# Walking a nanobody across the edge of a LytTR domain

The target is an HTH LytTR-type domain-containing protein from Eubacteriales; LytTR domains are best known as DNA-binding modules in bacterial transcription regulators. The binder is a nanobody, numbered here sequentially from its first residue.

Target sequence: MRVEVHIDPDCREPRVTITAPVLTDEIRDLAARLEGGGGLTGWRGETAVPLREEAILRCFAQDKGVKAQTAEGVYDLRERLYELEARLDRHTFVRISHSEIVNLRKVTALDLSLTGTIKMTLAEGVVCYVSRRYVKKIKEALEL

Starting nanobody: EVQLVESGGGLVQAGGSLRLSCVASGITVSRVLLAWYRQPPGNERDWVATIFREIPSSADSVKGRFTVSRDNAKNTLYLQMNSLEPEDTATYYCWDFVNDIWGQGTLVTVSS

Backbone model:
């Protein structure tokens, strides 16, 4: 895919045009992300912050709540992990344990040296472990 | 049916290099998680290296010496092995995580 950026001082709002020979599911997904589809609301106290899916490293349970981790910090979420698992794109976000969902596009290393588990390193050096009973979910995410 | 066929093993002197190939059929190598494992004589299989999408990873014991790569057009996974040591002597296997399929292996012998 080739990307070109044109700056027009007369333009009042940014515009994105996708030109392709056919409409694919990849292009549909890209267009939905650009329109704000699949975003979450993060919270710091009473302050709401929009979170784009592509910025999220992982979602995890902590202290009776659910949090989203990004490169810019950790935010509270008001969804439960099972709701997030159903809502987020299933080929990108994978439940890896009772308490954690990771963004597979943020993985920077996989270590398979431990039998029956996968050690994942995400962006920003975040380390996660796929628990034994959740290895199947990674397999399902990769089969498409 | 999924098949993995390793090749490129042989006898090499310490300090030498080899490139192993794993040709896959029945799967697309860019859409699965493939890994290199090795089994030294009399020992269990150990993980060596893997490539996930475009991201290579390797065990500490081979880091800096072995490089995993993929050629999507040839549906092939490679392991470039440099600075070989006698301790690298093993049968090298390709493994498909998704389908739990192993190749037949290719023997690498590193002489001192």
């Amino acid at each position: 895919m080739r990307v070109e950026v044109h700056i027009d001082p007369d333009c009042r709002e940014p515009r994105v045009t996708i030109t392709a020979p056919v409409l694919t599911d990849e292009i549909r997904d890209l267009a939905a992300r650009l329109e704000g589809g699949g975003g979450l609301t993060g919270w710091r106290g009473e302050t709401a912050v929009p979170l784009r899916e592509e910025a999220i490293l992982r979602c995890f349970a902590q202290d009776k709540g659910v949090k989203a981790q990004t490169a810019e910090g950790v935010y509270d979420l008001r969804e439960r992990l099972y709701e997030l698992e159903a809502r987020l794109d299933r080929h990108t976000f994978v439940r890896i344990s009772h308490s954690e969902i990771v963004n597979l596009r943020k993985v920077t290393a996989l270590d398979l040296s431990l039998t029956g588990t996968i050690k994942m390193t995400l962006a920003e050096g975040v380390v996660c472990y796929v628990s034994r009973r959740y290895v199947k979910k990674i397999k399902e995410a990769l089969e498409l | 049916e999924v098949q993995l066929v390793e090749s490129g093993g042989g006898l090499v002197q310490a300090g030498g290099s080899l490139r192993l190939s794993c040709v896959a059929s029945g799967i697309t190598v860019s859409r699965v998680l493939l890994a290199w494992y090795r089994q030294p004589p009399g020992n269990e299989r150990d993980w060596v290296a893997t490539i996930f999408r475009e991201i290579p990873s390797s065990a500490d014991s081979v880091k800096g010496r072995f490089t995993v790569s993929r050629d999507n057009a040839k549906n092939t996974l490679y392991l470039q092995m440099n600075s070989l040591e006698p301790e690298d002597t093993a049968t090298y296997y390709c493994w498909d995580f998704v389908n739990d399929i192993w190749g037949q292996g290719t023997l690498v012998t590193v002489s001192s």

Structures and outcomes alike are computed, not measured: each sequence change was judged by how a structure prediction model rated the resulting interface. Whether any of these proteins really binds is unknown.

## The site

The nanobody sits against two neighboring target features. One is a strand, Thr108 to Asp111, which runs into a loop at Leu112 and Ser113. The other is the helix carrying Val135, Lys139 and Leu142, followed by a tail with Glu143 and Leu144. The surface is largely greasy, but charge is close by.

In the starting model, CDR2 covers the strand: Phe52 reaches Leu104, Val107, Leu110 and Leu142, Ile55 rests on Thr108, and Ser57 hydrogen-bonds to the backbone of Leu110. CDR3 covers the helix through Phe97 and Val98. From CDR1, Arg31 hydrogen-bonds to the backbone of Leu144 and Leu33 touches Leu110.

## Ser57 to His

The first mutant changed Ser57, the small CDR2 residue that contacts Leu110 and hydrogen-bonds to its backbone. Tried Ser57 to His; binding to the target dropped sharply, per model. No trustworthy placement of His57 emerged, so there are no new contacts to read. Histidine is much larger than serine, and crowding against the strand is a plausible reason. The parent sequence stayed as it was.

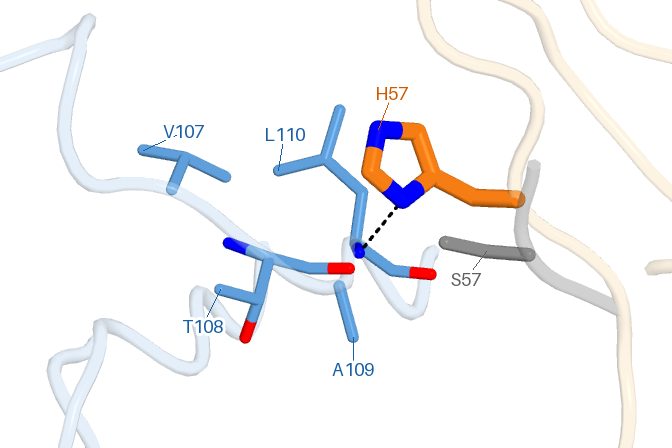
Ser57 to His, with the old side chain in gray, the new one in orange and target residues Val107, Thr108, Ala109 and Leu110 in blue. Only one of the repeated predictions is pictured each time, with dashes for its possible hydrogen bonds; the description keeps to bonds found in a majority of the models.

## Ala35 to Leu

Ala35, at the end of CDR1, makes only a glancing contact with target Leu112. It was Ala35 to Leu whose predicted consequences came next: binding worsened by a wide margin. The model gave no dependable pose for the mutant. Leucine's extra bulk may not fit where alanine did, though without a pose that remains a guess. Ala35 was kept.

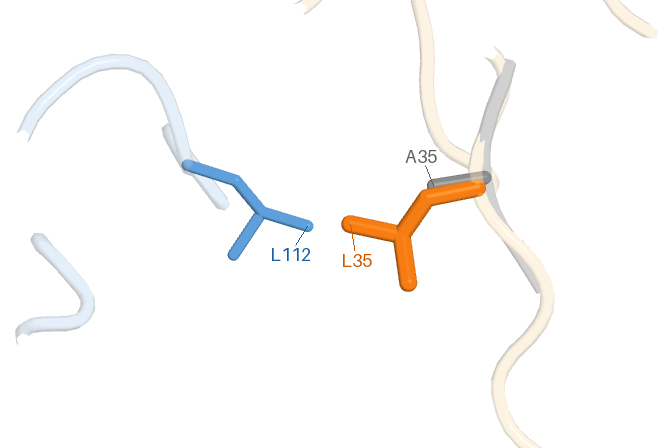
Ala35 to Leu, laid onto the earlier design's pose, near target Leu112.

## Val98 to Lys

Val98 in CDR3 lay against target residues Lys139, Leu142 and Glu143, a greasy side chain between two charged ones. Quick pass on Val98 to Lys: the mutation seemed to help binding, by the model's estimate. Lys98 formed a salt bridge with Glu143, and neighboring Phe97 picked up Leu142, while Phe52 let go of Leu104. Pairing a positive side chain with the acidic tail is the likely gain. Lys98 joined the parent sequence.

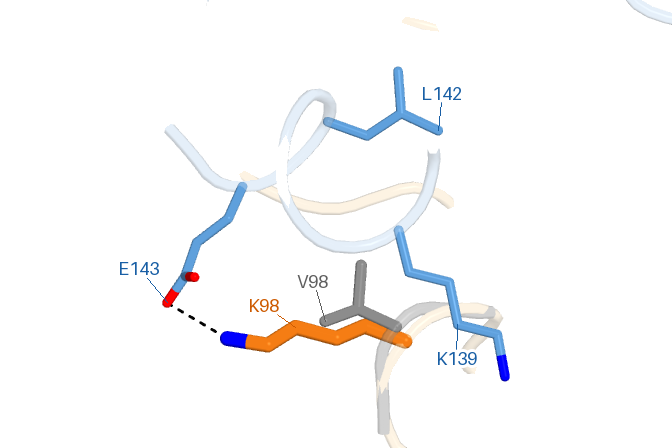
Val98 to Lys, beside target residues Lys139, Leu142 and Glu143.

## Arg31 to Leu with Ser57 to Pro

This double mutant changed Arg31, which packs against target Leu144, and Ser57, with its hydrogen bond to the backbone of Leu110. Logged Arg31 to Leu and Ser57 to Pro. Predicted affinity for the target: much worse. The model did not commit to an arrangement for either new residue. Proline has no polar side-chain group to replace serine's hydrogen bond, which may be part of the problem, but the two mutations cannot be separated. Neither was carried forward.

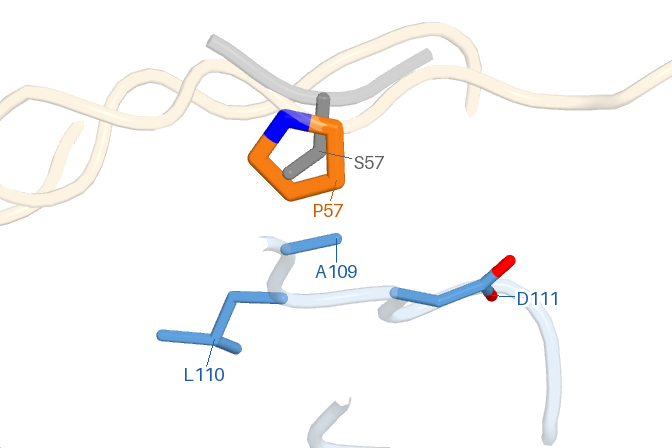
Ser57 to Pro, laid onto the earlier design's pose, with target residues Ala109, Leu110 and Asp111.

## Thr28 to Ile with Phe52 to Trp

Thr28, in CDR1, had no steady contact with the target. Phe52, in CDR2, packed on Val107, Leu110 and Leu142. Tried Thr28 to Ile and Phe52 to Trp together; binding to the target rose, per model. Trp52 regained Leu104, kept the other three, and added a hydrogen bond to the backbone of Leu142. Tryptophan is a larger aromatic that can also hydrogen-bond, which suits a greasy pocket with exposed backbone. Ile28 still touched nothing steadily, so the contacts point to position 52, though the pair was never split. Both mutations entered the parent sequence.

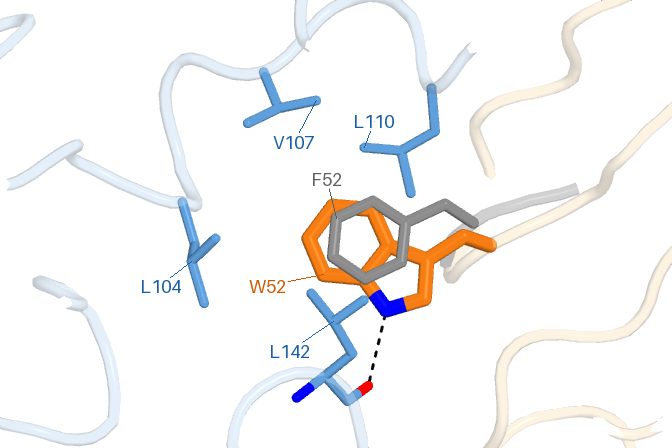
Phe52 to Trp, among target residues Leu104, Val107, Leu110 and Leu142.

## Ile55 to Thr with Phe97 to Val

Ile55 rested on target Thr108, while Phe97 spread over Ile118, Val135, Lys139 and Leu142. It was Ile55 to Thr plus Phe97 to Val whose effects were modelled here: predicted binding worsened greatly. The complex was no longer placed with any confidence. Both replacements shrink a hydrophobic side chain, so lost greasy contact is a reasonable suspicion, with the blame unassigned. The parent sequence was unchanged.

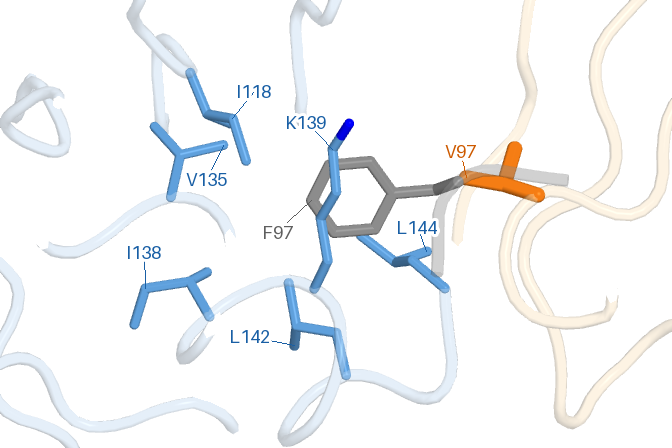
Phe97 to Val, facing target residues Ile118, Val135, Ile138, Lys139, Leu142 and Leu144.

## Arg31 to Lys with Leu33 to Arg

Two CDR1 residues changed at once. Arg31 held Leu144 by packing and by hydrogen bonds from both its backbone and its side chain, and Leu33 packed on Leu110. Quick pass on Arg31 to Lys and Leu33 to Arg: the pair seemed to hurt binding badly, in the model's view. Neither new side chain could be located reliably. Arginine at 33 would put a charge where a greasy residue had met leucine, a likely burden, but Lys31 may have contributed. Both originals stayed.

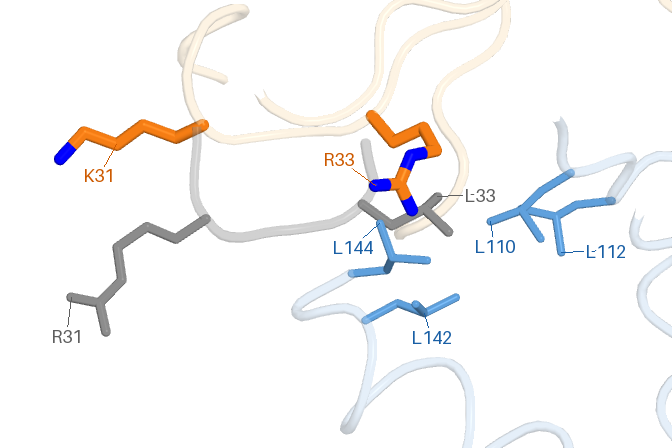
Arg31 to Lys and Leu33 to Arg, near target residues Leu110, Leu112, Leu142 and Leu144.

## Arg31 to Ser with Lys98 to Val

Here Arg31, still gripping Leu144, was shortened, and Lys98, in salt bridges with Glu140 and Glu143, went back to the original valine. Logged Arg31 to Ser and Lys98 to Val. Affinity for the target: worsened, as predicted by the model. Ser31 kept only the backbone-to-backbone hydrogen bond with Leu144, Val98 kept only a contact with Glu143, and nearby Val32 lost its hold on Glu143. The missing salt bridges fit the earlier single mutant at 98, where lysine was favored over valine; the share owed to Ser31 is unknown. Neither mutation was kept.

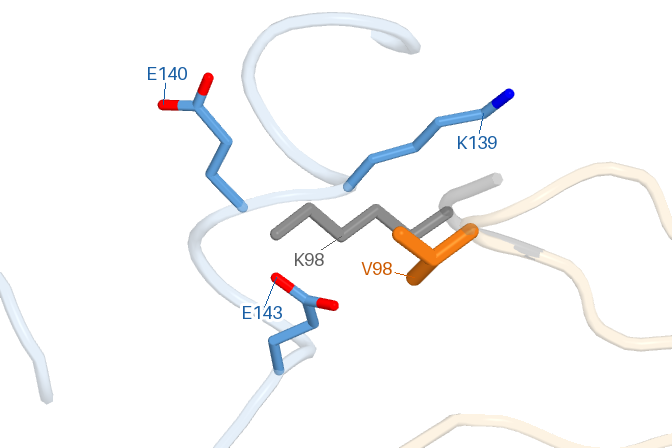
Lys98 to Val, by target residues Lys139, Glu140 and Glu143.

## Ser57 to Thr with Phe97 to Gly

Ser57 again contacted Leu110, and Phe97 again covered Ile118, Val135, Lys139 and Leu142. Tried Ser57 to Thr and Phe97 to Gly; binding to the target fell steeply, per model. Thr57 kept the hydrogen bond to Leu110's backbone and added Ala109. Gly97, with no side chain to offer, lost all four of the phenylalanine's contacts and came near only Leu144. Arg31 and Val32 also lost packing. The bare patch at 97 is the likelier cause, though the pair was tested only together. The parent sequence stood.

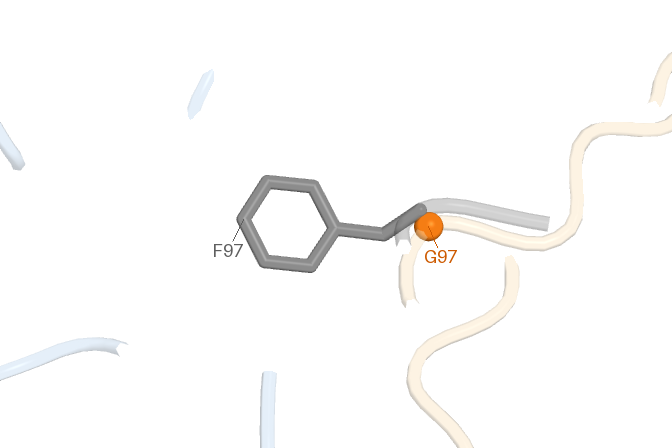
Phe97 to Gly, with the old binder laid onto the new pose and no target residue close enough to be drawn.

## Ile55 to Asp with Ser57 to Leu

Both mutations sat in CDR2, over the target's strand: Ile55 on Thr108, Ser57 on Leu110. It was Ile55 to Asp with Ser57 to Leu whose modelled consequences followed: binding was predicted to be far worse. The model offered no pose worth reading. Aspartate swaps a greasy side chain for a charged one, and leucine cannot make serine's side-chain hydrogen bond; either could matter. Both were dropped.

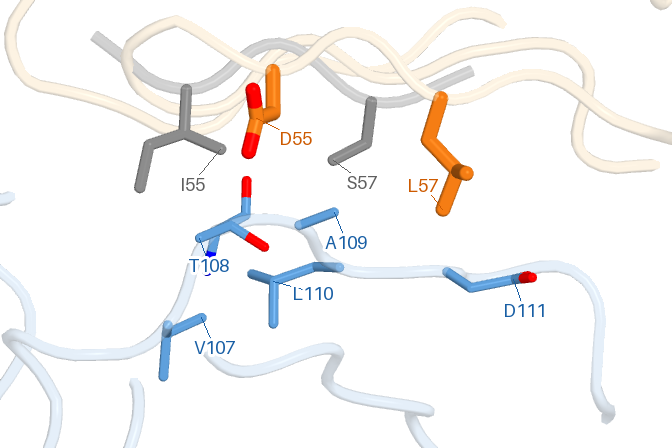
Ile55 to Asp and Ser57 to Leu, along target residues Val107, Thr108, Ala109, Leu110 and Asp111.

## Pro56 to Leu with Ser57 to Thr

Pro56 grazed Thr108, and Ser57 held its usual place at Leu110. Quick pass on Pro56 to Leu and Ser57 to Thr: the combination seemed to help binding, according to the prediction. Leu56 had no steady contact. Thr57 kept the hydrogen bond and packed on Ala109, Leu110 and Asp111, while Thr50 gained a hydrogen bond to Leu110's backbone and Ile55 reached Val107 and Ala109. Threonine adds a small greasy group without giving up the hydroxyl, a likely benefit, although Leu56 may have helped indirectly. Both mutations were carried forward.

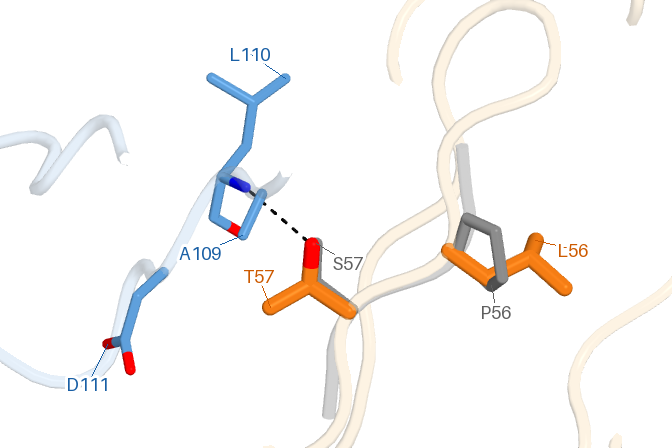
Pro56 to Leu and Ser57 to Thr, over target residues Ala109, Leu110 and Asp111.

## Ala35 to Lys with Ile55 to Trp

Ala35 still just brushed Leu112, while Ile55 now packed on Val107, Thr108 and Ala109. Logged Ala35 to Lys and Ile55 to Trp. Expected affinity for the target: far worse. No reliable complex came back. Both side chains are much larger than those they replaced, so crowding is plausible at either position. The parent sequence kept Ala35 and Ile55.

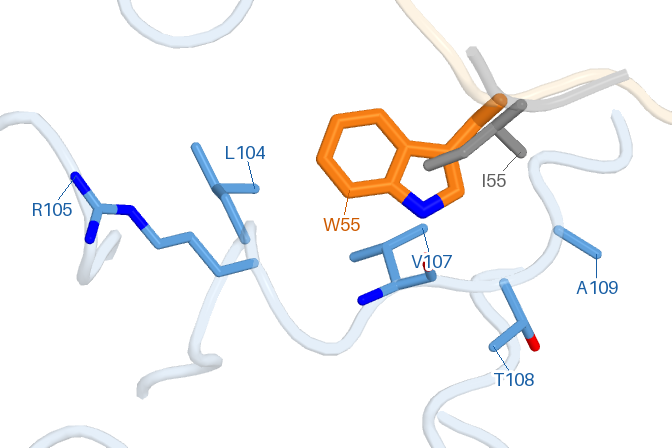
Ile55 to Trp, laid onto the earlier design's pose, with target residues Leu104, Arg105, Val107, Thr108 and Ala109.

## Trp52 to Leu with Lys98 to Ile

Trp52 packed on Leu104, Val107, Leu110 and Leu142 and hydrogen-bonded to Leu142's backbone; Lys98 paired with Glu143. Tried Trp52 to Leu and Lys98 to Ile; binding to the target dropped, per model. Leu52 kept only Leu110 and Leu142, and Ile98 touched Leu142 and Glu143 without a salt bridge. Arg31 and Val32 lost contacts too. A smaller side chain and a lost charge pair both fit the decline. Neither mutation was adopted.

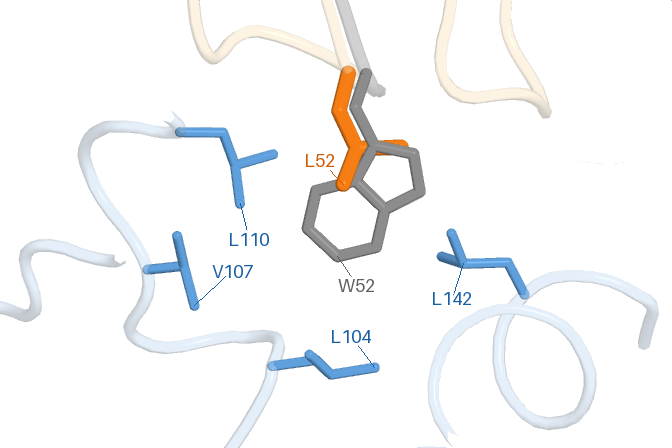
Trp52 to Leu, among target residues Leu104, Val107, Leu110 and Leu142.

## Ser58 to Tyr

Ser58, near the end of CDR2, had no steady contact with the target. It was Ser58 to Tyr whose consequences were modelled next: predicted binding held about level. Tyr58 found no steady partner either, which fits the flat result. With nothing gained, serine stayed.

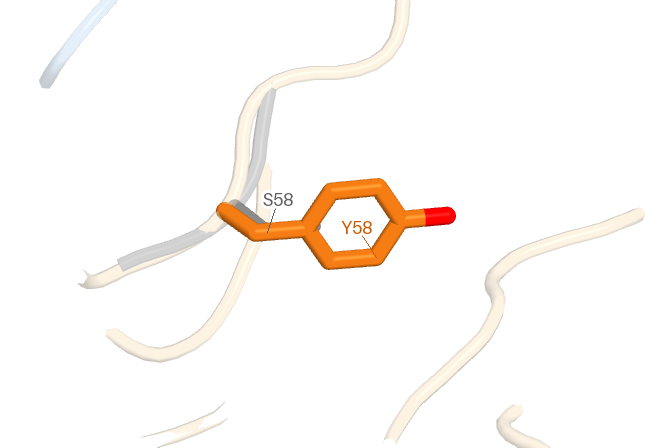
Ser58 to Tyr, with no target residue close enough to be drawn.

## Thr57 to Tyr

Thr57 packed on Ala109, Leu110 and Asp111 and hydrogen-bonded to Leu110's backbone. Quick pass on Thr57 to Tyr: it seemed to hurt binding severely, by the model's reckoning. Yet Tyr57 kept Ala109 and Leu110 and hydrogen-bonded to the backbones of both Leu110 and Asp111. Arg53 did lose Leu144, but these contacts don't fully explain so large a drop. Tyrosine's size may be the trouble. Thr57 remained.

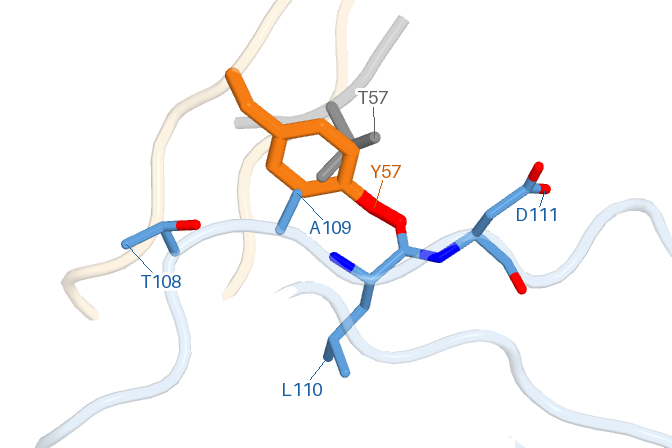
Thr57 to Tyr, with target residues Thr108, Ala109, Leu110 and Asp111.

## The best design

The best design was the parent sequence left standing after the last mutant, carrying Thr28 to Ile, Phe52 to Trp, Pro56 to Leu, Ser57 to Thr and Val98 to Lys. It is predicted to bind far better than the starting nanobody, in a pose the model holds with confidence.

Final nanobody: EVQLVESGGGLVQAGGSLRLSCVASGIIVSRVLLAWYRQPPGNERDWVATIWREILTSADSVKGRFTVSRDNAKNTLYLQMNSLEPEDTATYYCWDFKNDIWGQGTLVTVSS

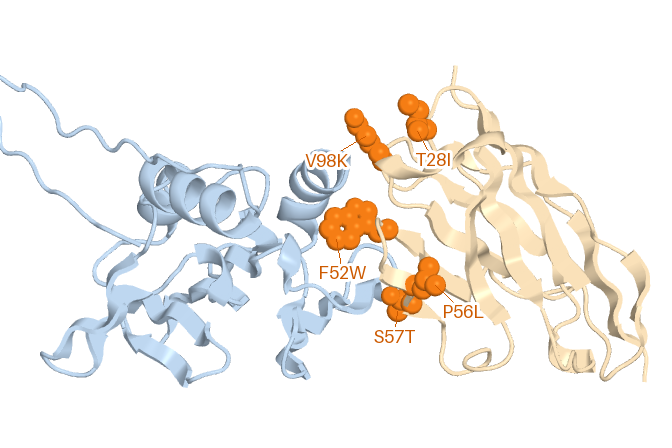
The whole final complex, with the target in pale blue, the binder in pale orange and the side chains that differ from the start as orange spheres.

## What this target wants from a binder

The predictions favor a greasy CDR2 against the strand and a mixed CDR3 against the helix. Position 52 wants a large aromatic: tryptophan covers Leu104, Val107, Leu110 and Leu142 and adds a hydrogen bond, though it was always tested alongside another mutation. Position 57 wants something small with a hydroxyl. Threonine arrived with an improvement, while histidine and tyrosine, each tested alone, did badly, as did proline and leucine in pairs. Ile55 is best left alone, since threonine, aspartate and tryptophan all came with large losses, each in a pair.

In CDR3, Phe97 appears to anchor the helix; both mutants that shrank it fared far worse, again in pairs. Position 98 wants a positive charge facing Glu143, the one lesson here supported by a gain from a single mutation.

In CDR1, Arg31 and Leu33 look worth keeping, for their hold on Leu144 and Leu110, but neither was tested alone. Ala35 should stay small: leucine failed by itself, and lysine failed in company. Position 58 offers little either way. Above all, the predictions advise against bulk at positions 35 and 57, and against giving up greasy surface at 52 and 97.